Interface mutations in a minibinder against a Prochlorococcus YqgF/RNase H-like domain-containing protein

Target sequence: MSLYISIDPGMKKCGLLLADMQSGEVIEAGVASLNKFSDLVSQWNEDHEITKIIIGNGTNCKYIENKLKRNNSFNINYVNERGSTLRARFRYWEIWPPNYFIRWLPKEILFPPANLDAIVALILLEDFLKYRLIWPSKVNIKTWP

Starting binder, 77 residues: DIIEILIEITEIIIILIKENLRYLDDYFEDEKENMDPRDRDYYYRELERYYYYSRYFLKEVIRDLRIILIILEIIAA

The predicted pose of the binder on its target:
Amino acid sequence: MSLYISIDPGMKKCGLLLADMQSGEVIEAGVASLNKFSDLVSQWNEDHEITKIIIGNGTNCKYIENKLKRNNSFNINYVNERGSTLRARFRYWEIWPPNYFIRWLPKEILFPPANLDAIVALILLEDFLKYRLIWPSKVNIKTWP
Amino acid sequence: DIIEILIEITEIIIILIKENLRYLDDYFEDEKENMDPRDRDYYYRELERYYYYSRYFLKEVIRDLRIILIILEIIAA
């Protein structure tokens, strides 16, 4: 099992995503506060020895890295965040198509009902890998306290 | 009756588009607060441009749908 974590850094919260490289599937994804994200990452590492962590190279990425280094020696790579918000909107609709009654509208103007930070984390990991991951229907976007 | 069904569908579409506008407004405000002030220009400007354009377009769609709804209600009367 080869597990990767992707992190979309932010000033108040970050998007988190855990994926299995052997199956090519997303395992868990959501949004966590800056106070809680390191605990979640540590929990994932205890449960499933983490092979690599991907971090977006934009907002607050150094703080995120420093907080992760306190307890663990992770293999960290950075990825360019440019244009990720627009791509996250389109990627969301690929995973969860819009409501049938509004699907006729251009996807460029539709905004998803979910926090996109988790999908940005997906985009960052997919950019690193150069291929798309599968998002199983059983996996929903979480918000951790 | 067909006209009543069309009225109901139009109302549902308006509700869904209004929800979409709320999601857009919430996300724009949340991103502004979550963004590093030093990382302002290219990312923030892209976000702001899409926000205003999308918001304007969706409001115009709602206006057009409300006109259609009025016409349908007149026909049903």
């Amino acid at each position: 099992m080869s597990l990767y974590i992707s992190i979309d850094p932010g000033m108040k919260k970050c998007g988190l995503l855990l994926a299995d490289m052997q199956s090519g599937e997303v395992i868990e994804a959501g949004v966590a506060s800056l106070n809680k994200f390191s605990d979640l990452v540590s929990q994932w590492n205890e449960d499933h020895e983490i092979t690599k962590i991907i971090i977006g190279n934009g907002t607050n990425c150094k703080y995120i890295e420093n907080k992760l280094k306190r307890n663990n020696s992770f293999n960290i790579n950075y990825v360019n965040e440019r244009g990720s918000t627009l791509r996250a909107r389109f990627r969301y609709w690929e995973i969860w198509p819009p409501n049938y009654f509004i699907r006729w509208l251009p996807k460029e103007i539709l905004f998803p009902p979910a926090n996109l930070d988790a999908i940005v984390a997906l985009i960052l990991l997919e950019d690193f890998l150069k291929y798309r991951l599968i998002w199983p229907s059983k996996v929903n976007i979480k918000t951790w306290p | 009756d067909i006209i009543e069904i069309l009225i109901e569908i139009t109302e549902i579409i308006i509700i869904l588009i209004k929800e979409n506008l709320r999601y857009l407004d919430d996300y724009f405000e949340d991103e502004k607060e979550n963004m590093d002030p030093r990382d302002r220009d290219y990312y923030y400007r892209e976000l702001e441009r899409y926000y205003y354009y999308s918001r304007y377009f969706l409001k115009e769609v709602i206006r057009d749908l409300r006109i259609i709804l009025i016409i349908l209600e007149i026909i049903a009367a």

The site on this YqgF/RNase H-like target is mostly loop. In the starting design, binder helix 1 runs along a largely hydrophobic target stretch from N99 to P113 and ends beside target residues G10 to K13. Binder helix 2 meets target T59, T85, L86 and I109. All structures and binding outcomes here are computer predictions, not measurements. Each round mutates the best design so far, called the reference, and is judged against it.

Round 1 tests S54F, at a helix 2 serine that rests against target I109. The variant is predicted to bind much worse, and no reliable bound arrangement emerges. A phenyl ring may need more room than this position offers.

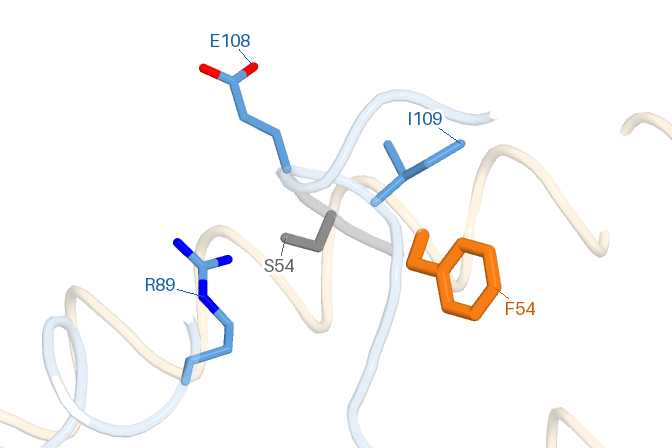
S54F near target R89, E108 and I109, with the old side chain in gray, the new one in orange and target residues in blue. The close-ups each come from a single predicted structure, whose polar contacts are dashed; the text goes by what most predictions agree on, which may be fewer bonds.

Round 2 makes F57L, at another helix 2 contact with target I109. The computed effect on binding is about flat. Leucine keeps that contact, suggesting that an aromatic ring is not required. Elsewhere, binder Y27 leaves target L116 and binder Y43 loses its hydrogen bond to target T85, at no evident cost.

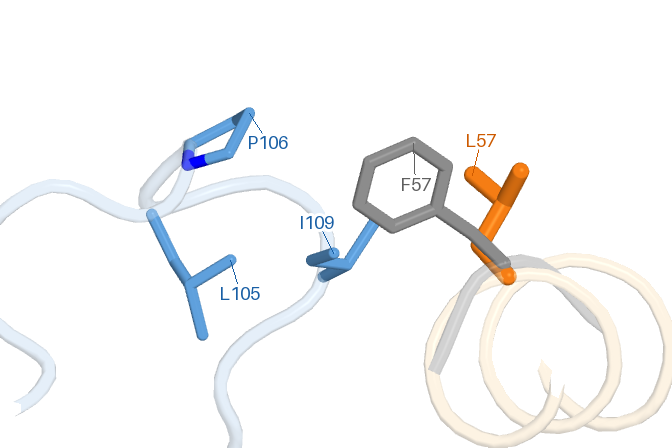
F57L beside target L105, P106 and I109.

Round 3 introduces I13L in helix 1, where isoleucine only grazes target F101, I102 and W104. Predicted binding is impaired. Leucine settles against F101 and W104, but binder I9 loses target F101 and binder L16 loses target N99. The differently branched side chain may gain its packing at its neighbours' expense.

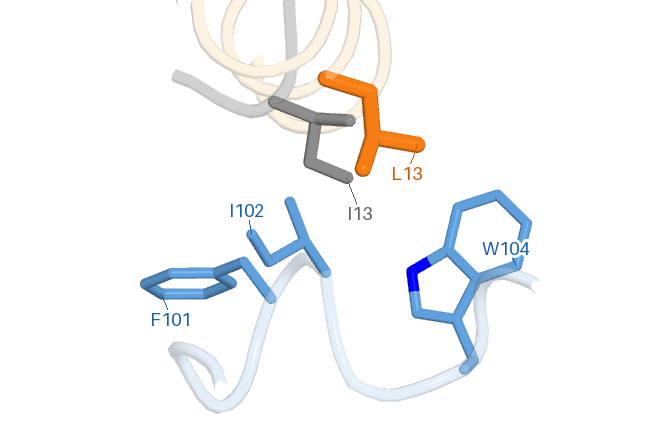
I13L with target F101, I102 and W104.

In round 4, I17V shortens a helix 1 side chain that lies against target L105. The mutation appears inconsequential for modelled binding. Valine only brushes target I102 and W104, while binder N20 and Y50 gain hydrogen bonds to the backbone of target I109 and E108, respectively. Such adjustments may offset the lost packing.

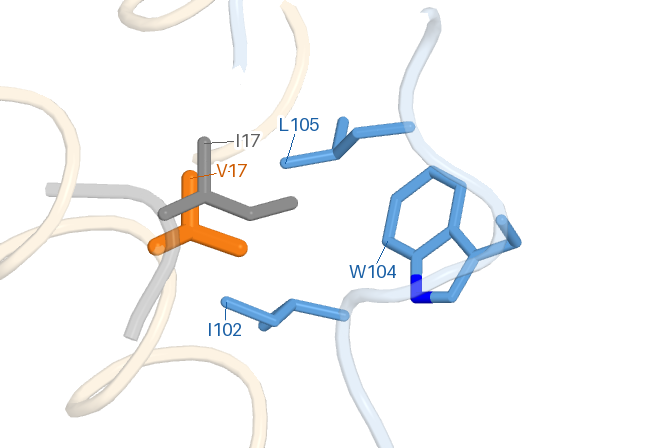
I17V near target I102, W104 and L105.

Round 5 tests Y23F, removing the hydroxyl from a helix 1 ring that sits on target P112 and P113. Its predicted affinity is probably indistinguishable from that of the reference. Phenylalanine retains both prolines and adds target F111, so the hydroxyl seems to contribute little.

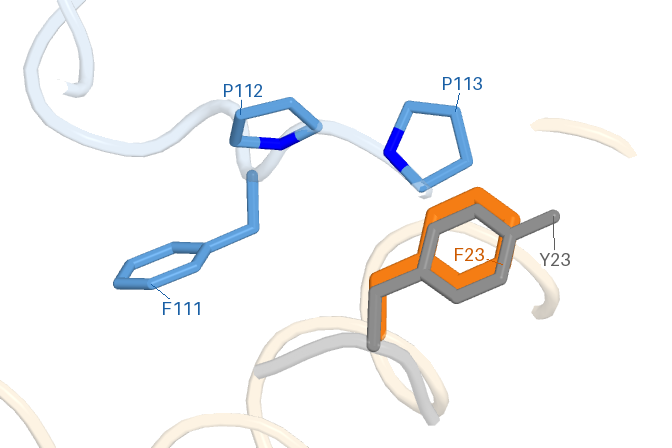
Y23F alongside target F111, P112 and P113.

Round 6 combines Y23W/M35I. Binder Y23 contacts target P112 and P113, and M35, in the loop after helix 1, lightly touches target M11 and T59. The variant is predicted to bind far worse and cannot be placed on the target with confidence. Tryptophan may be too bulky, or the β-branched isoleucine may strain the loop, but their effects cannot be separated.

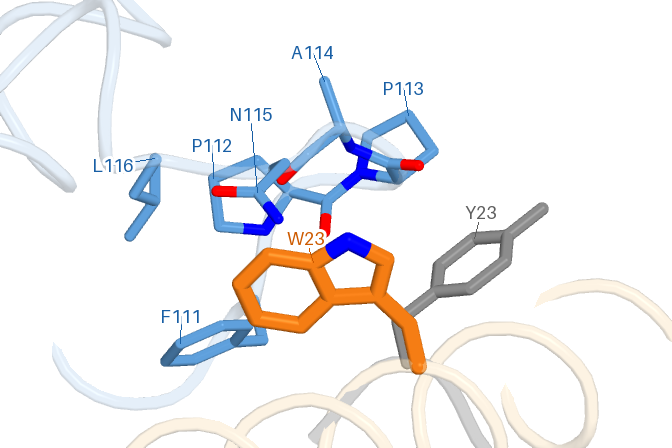
Y23W laid onto the earlier design's pose, near target F111 to L116.

Round 7 makes N34V at the end of helix 1. The asparagine lies against target G10 and K13 and hydrogen-bonds to the backbone of target M11, K12 and K13. The computed outcome is strongly negative for binding, with no dependable pose. Valine's side chain cannot form hydrogen bonds, so the loss of the amide is a plausible cause.

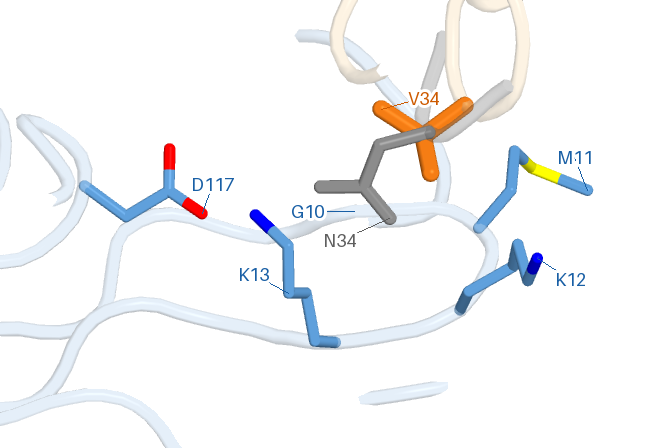
N34V laid onto the earlier design's pose, with target G10 to K13 and D117.

In round 8, I9V trims a helix 1 contact with target F101. Predicted binding is essentially unchanged. Valine still reaches F101, and binder F57 picks up target P106. The smaller hydrophobic side chain appears sufficient here.

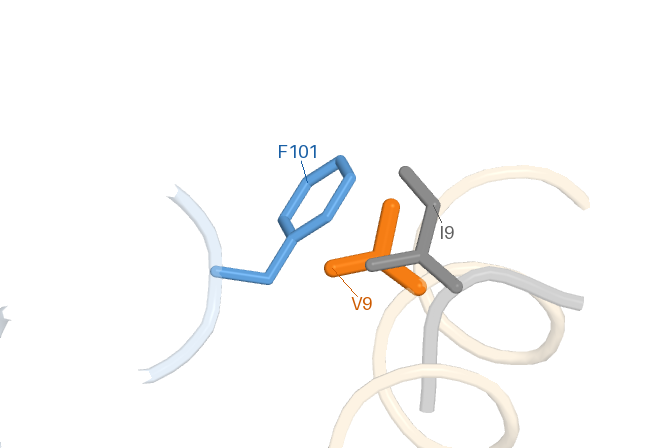
I9V next to target F101.

Round 9 pairs M35L/V61A. Binder M35 skims target M11 and T59, while V61 in helix 2 skims target W104 and L105. The predicted consequence for complex formation is a loss, and the bound arrangement is uncertain. Alanine may leave the hydrophobic target loop less well covered, but such light contacts do not establish which mutation is responsible.

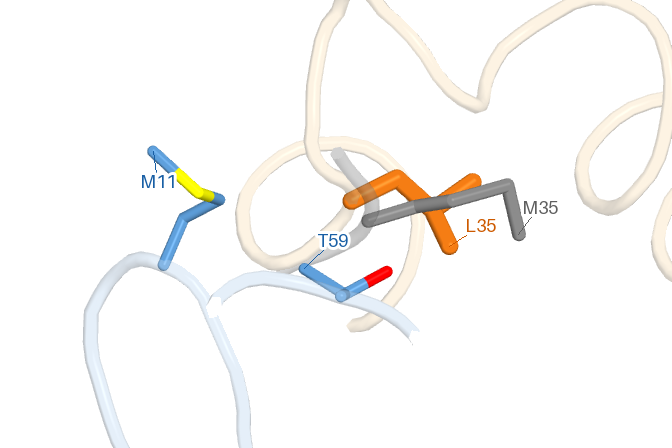
M35L near target M11 and T59.

Round 10 applies I13Q to the starting design, which is still the reference. The isoleucine makes only marginal contact with target F101, I102 and W104. The mutation appears beneficial to modelled binding and is carried forward. Glutamine lies against F101 and hydrogen-bonds to its backbone. Binder I17 also gains target I102, binder F57 gains target P106, and binder Y50 bonds to the target E108 backbone, although binder Y43 releases target T85. Since leucine at position 13 adds packing yet fares worse, the amide's backbone bond is the likely advantage.

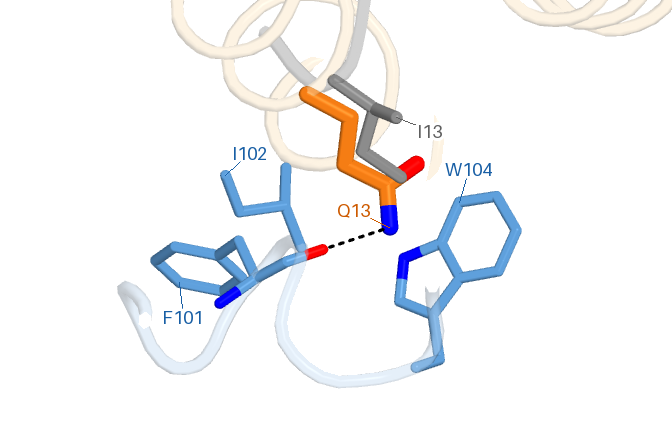
I13Q with target F101, I102 and W104.

Round 11 tests Y23N, replacing the ring that rests on target P112 and P113. The prediction is for tighter binding, and I13Q/Y23N becomes the reference. Asparagine keeps both proline contacts, touches target F111 and hydrogen-bonds to its backbone. Binder N20 gains a bond to the target I109 backbone, while binder N34 gives up part of its bonding to target M11 and K13. Phenylalanine also reaches F111, without benefit, which points to the new hydrogen bonding as the useful change.

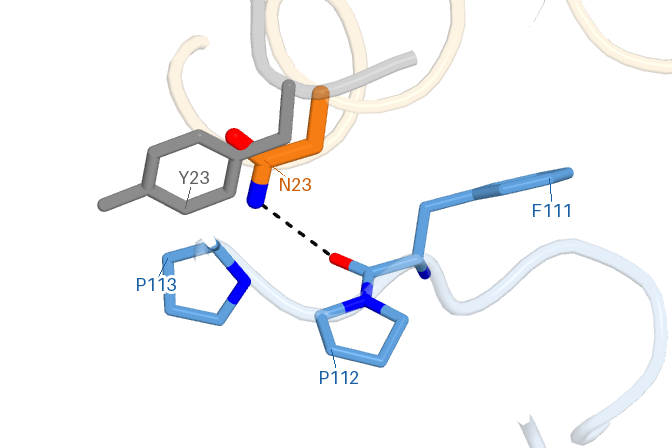
Y23N alongside target F111, P112 and P113.

Round 12 makes N23S/L58D. Binder N23 holds target F111 through P113, and L58 in helix 2 leans on target I109. The variant is expected to bind much worse. Serine retains only packing against F111, and aspartate scarcely reaches I109. Losing the backbone bond and placing a charge beside a hydrophobic residue could each be costly.

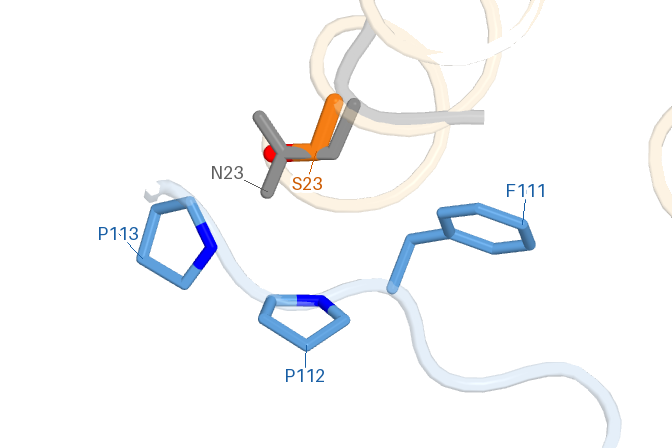
N23S near target F111, P112 and P113.

In round 13, L58F enlarges the side chain that meets target I109. Against the reference, the computed result is strongly negative for binding. Phenylalanine still contacts I109, but binder V61 loses target W104 and binder D36 loses target T59, despite gains at binder L16 and N34. The larger ring may shift how helix 2 sits on the target.

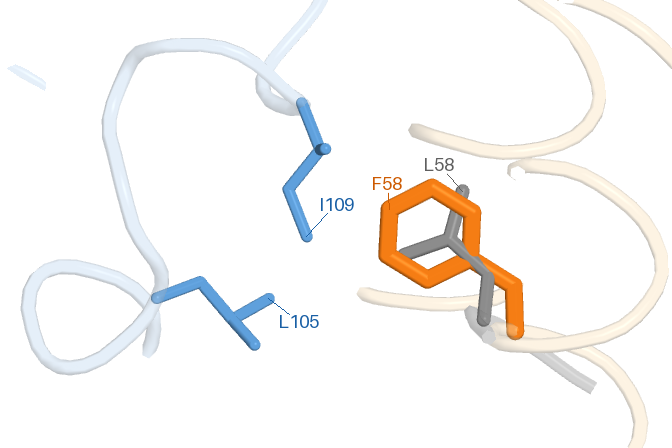
L58F beside target L105 and I109.

Round 14 introduces N23R/Y27E in helix 1. Binder N23 bonds to the target F111 backbone, and binder Y27 lies against target T85 and F111. Predicted binding is severely impaired, leaving no trustworthy pose to inspect. Both mutations put charges near a nonpolar patch and remove side chains that fit it, so either could be responsible.

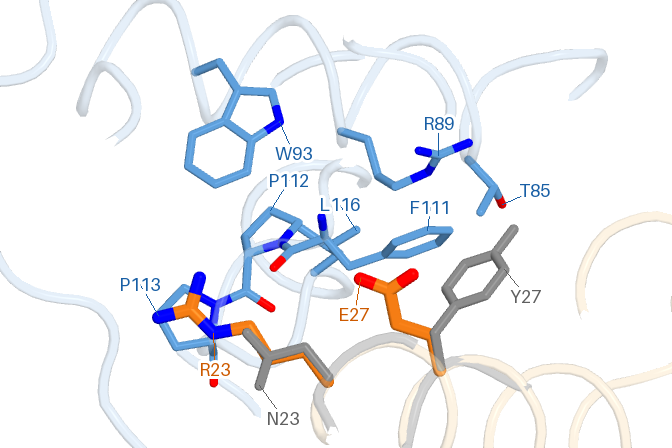
N23R/Y27E laid onto the earlier design's pose, with target residues including T85, R89, F111, P112 and P113.

Round 15 combines I17V/L58I, at binder residues that touch target L105 and I109, respectively. The pair makes little predicted difference to complex formation and is not retained. Valine contacts target I102 instead, and isoleucine keeps I109. Position 58 seems to accept an aliphatic side chain of leucine's size, at least in this pairing.

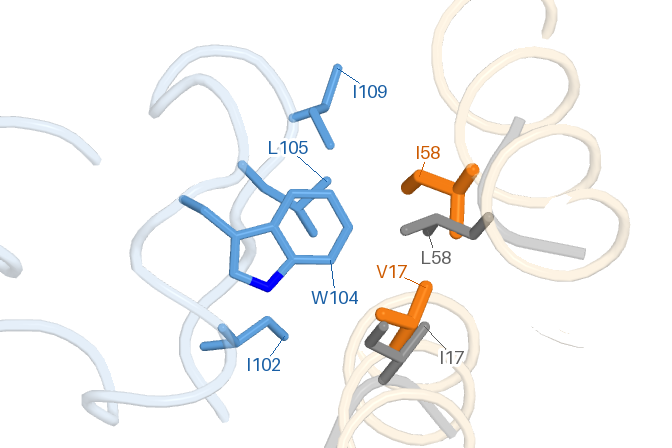
I17V/L58I with target I102, W104, L105 and I109.

Round 16 tests S54F on the I13Q/Y23N reference, where the serine only just reaches target I109. The mutation appears highly detrimental to modelled binding. The ring contacts target I109 and L110, but binder L58 loses I109. Together with round 1, this suggests that bulk at position 54 disturbs neighbouring packing even when it makes contacts of its own.

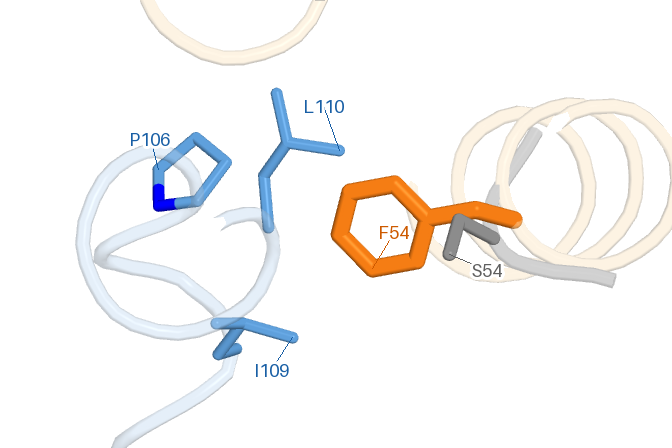
S54F with the old binder laid onto the new pose, near target P106, I109 and L110.

Round 17 makes Y50Q/L58F in helix 2. Binder Y50 hydrogen-bonds to target R89 and the E108 backbone and touches target F111, while binder L58 meets target I109. Binding is predicted to be far looser than for the reference. Glutamine finds no stable partner. Phenylalanine keeps I109, but binder D36 and V61 lose the same contacts as in round 13. L58F alone could explain the result, so the effect of Y50Q is unresolved.

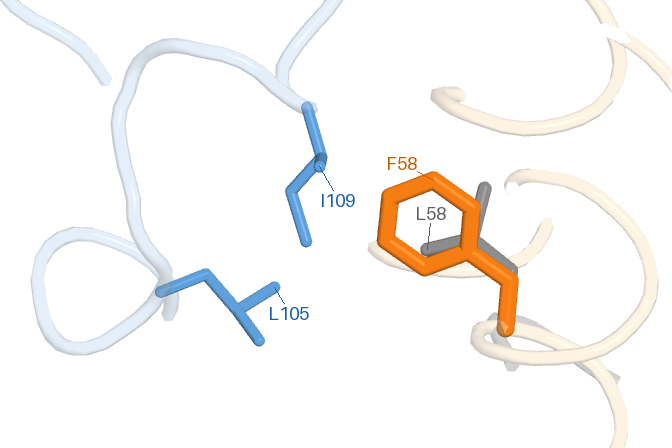
L58F near target L105 and I109.

Round 18 pairs I17V/Y50E. Binder I17 rests on target L105, and binder Y50 engages target R89, E108 and F111. The variant is predicted to bind better, and both mutations join the reference. Glutamate forms a salt bridge with R89 in place of the tyrosine's contacts, and valine meets target I102. Binder Y27 also gains R89, and binder L16 gains target F101. Because the earlier variants containing I17V are about neutral, the charge pair is the likelier cause, although Y50E is not tested alone.

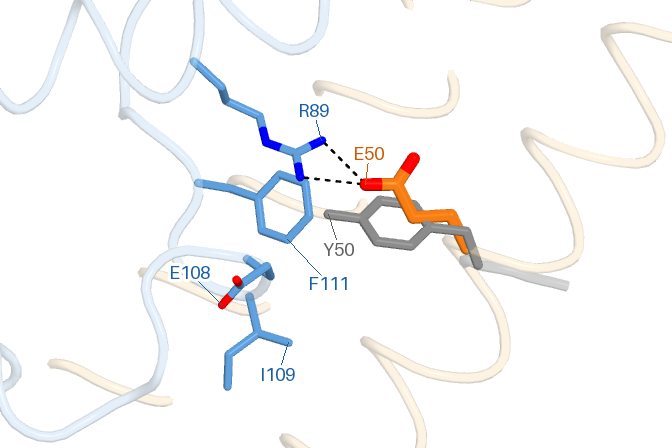
Y50E with target R89, E108, I109 and F111.

In round 19, D39R reverses the charge of a helix 2 residue that has no persistent target contact in the reference. The computed effect on binding is about flat, and the mutation is not kept. Arginine only grazes target G58 and T59, which suggests that charge matters little here.

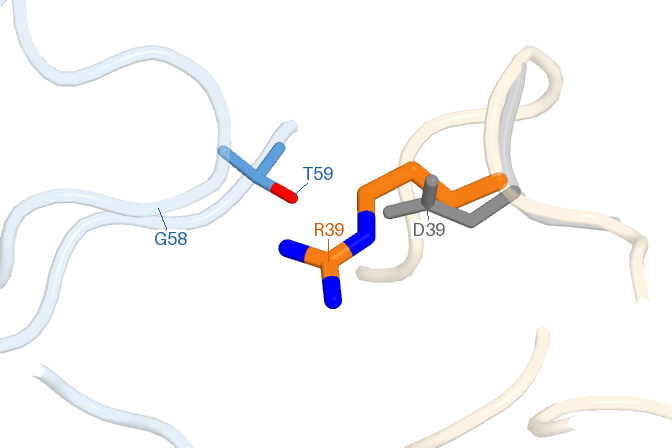
D39R near target G58 and T59.

The best design overall is the round 18 variant, which carries I13Q/I17V/Y23N/Y50E. It is predicted to bind far better than the starting design, and its interface is modelled with confidence.

Final binder sequence: DIIEILIEITEIQIILVKENLRNLDDYFEDEKENMDPRDRDYYYRELEREYYYSRYFLKEVIRDLRIILIILEIIAA

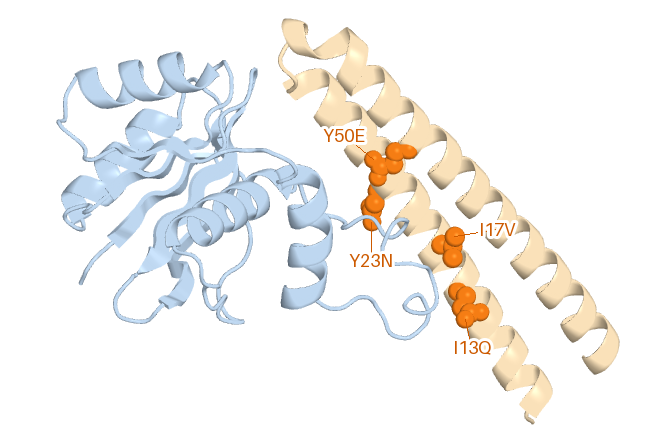
The whole final complex, with the target in pale blue, the binder in pale orange and side chains that differ from the start as orange spheres.

Against this target, the predictions favor a binder that covers the hydrophobic side chains of the F101 to P113 loop while hydrogen-bonding to its backbone. Binder amides do both: Q13 bonds to target F101, N20 to target I109 and F111, and N23 to target F111. Around them, binder I9, I12, L16 and V17 cover the target F101 and I102 patch, and binder L24 and Y27 cover target F111. At the end of helix 1, the favored residue is another amide, N34, bonded to the target M11 to K13 backbone. Acidic binder residues meet the target's positive charges, D30 pairing with K13 and E50 with R89.

Along helix 2, the predictions favor a small residue at position 54, a leucine-sized aliphatic residue at 58 against target I109, and hydrophobic residues at 57 and 61. Conservative changes at binder positions 9, 17 and 57 are tolerated, as is charge reversal at 39. The clearest things to avoid are phenylalanine at 54 or 58, valine at 34 and, less severely, leucine at 13. The pairs Y23W/M35I, M35L/V61A, N23S/L58D and N23R/Y27E are also disfavored, though none of these losses can be assigned to a single mutation.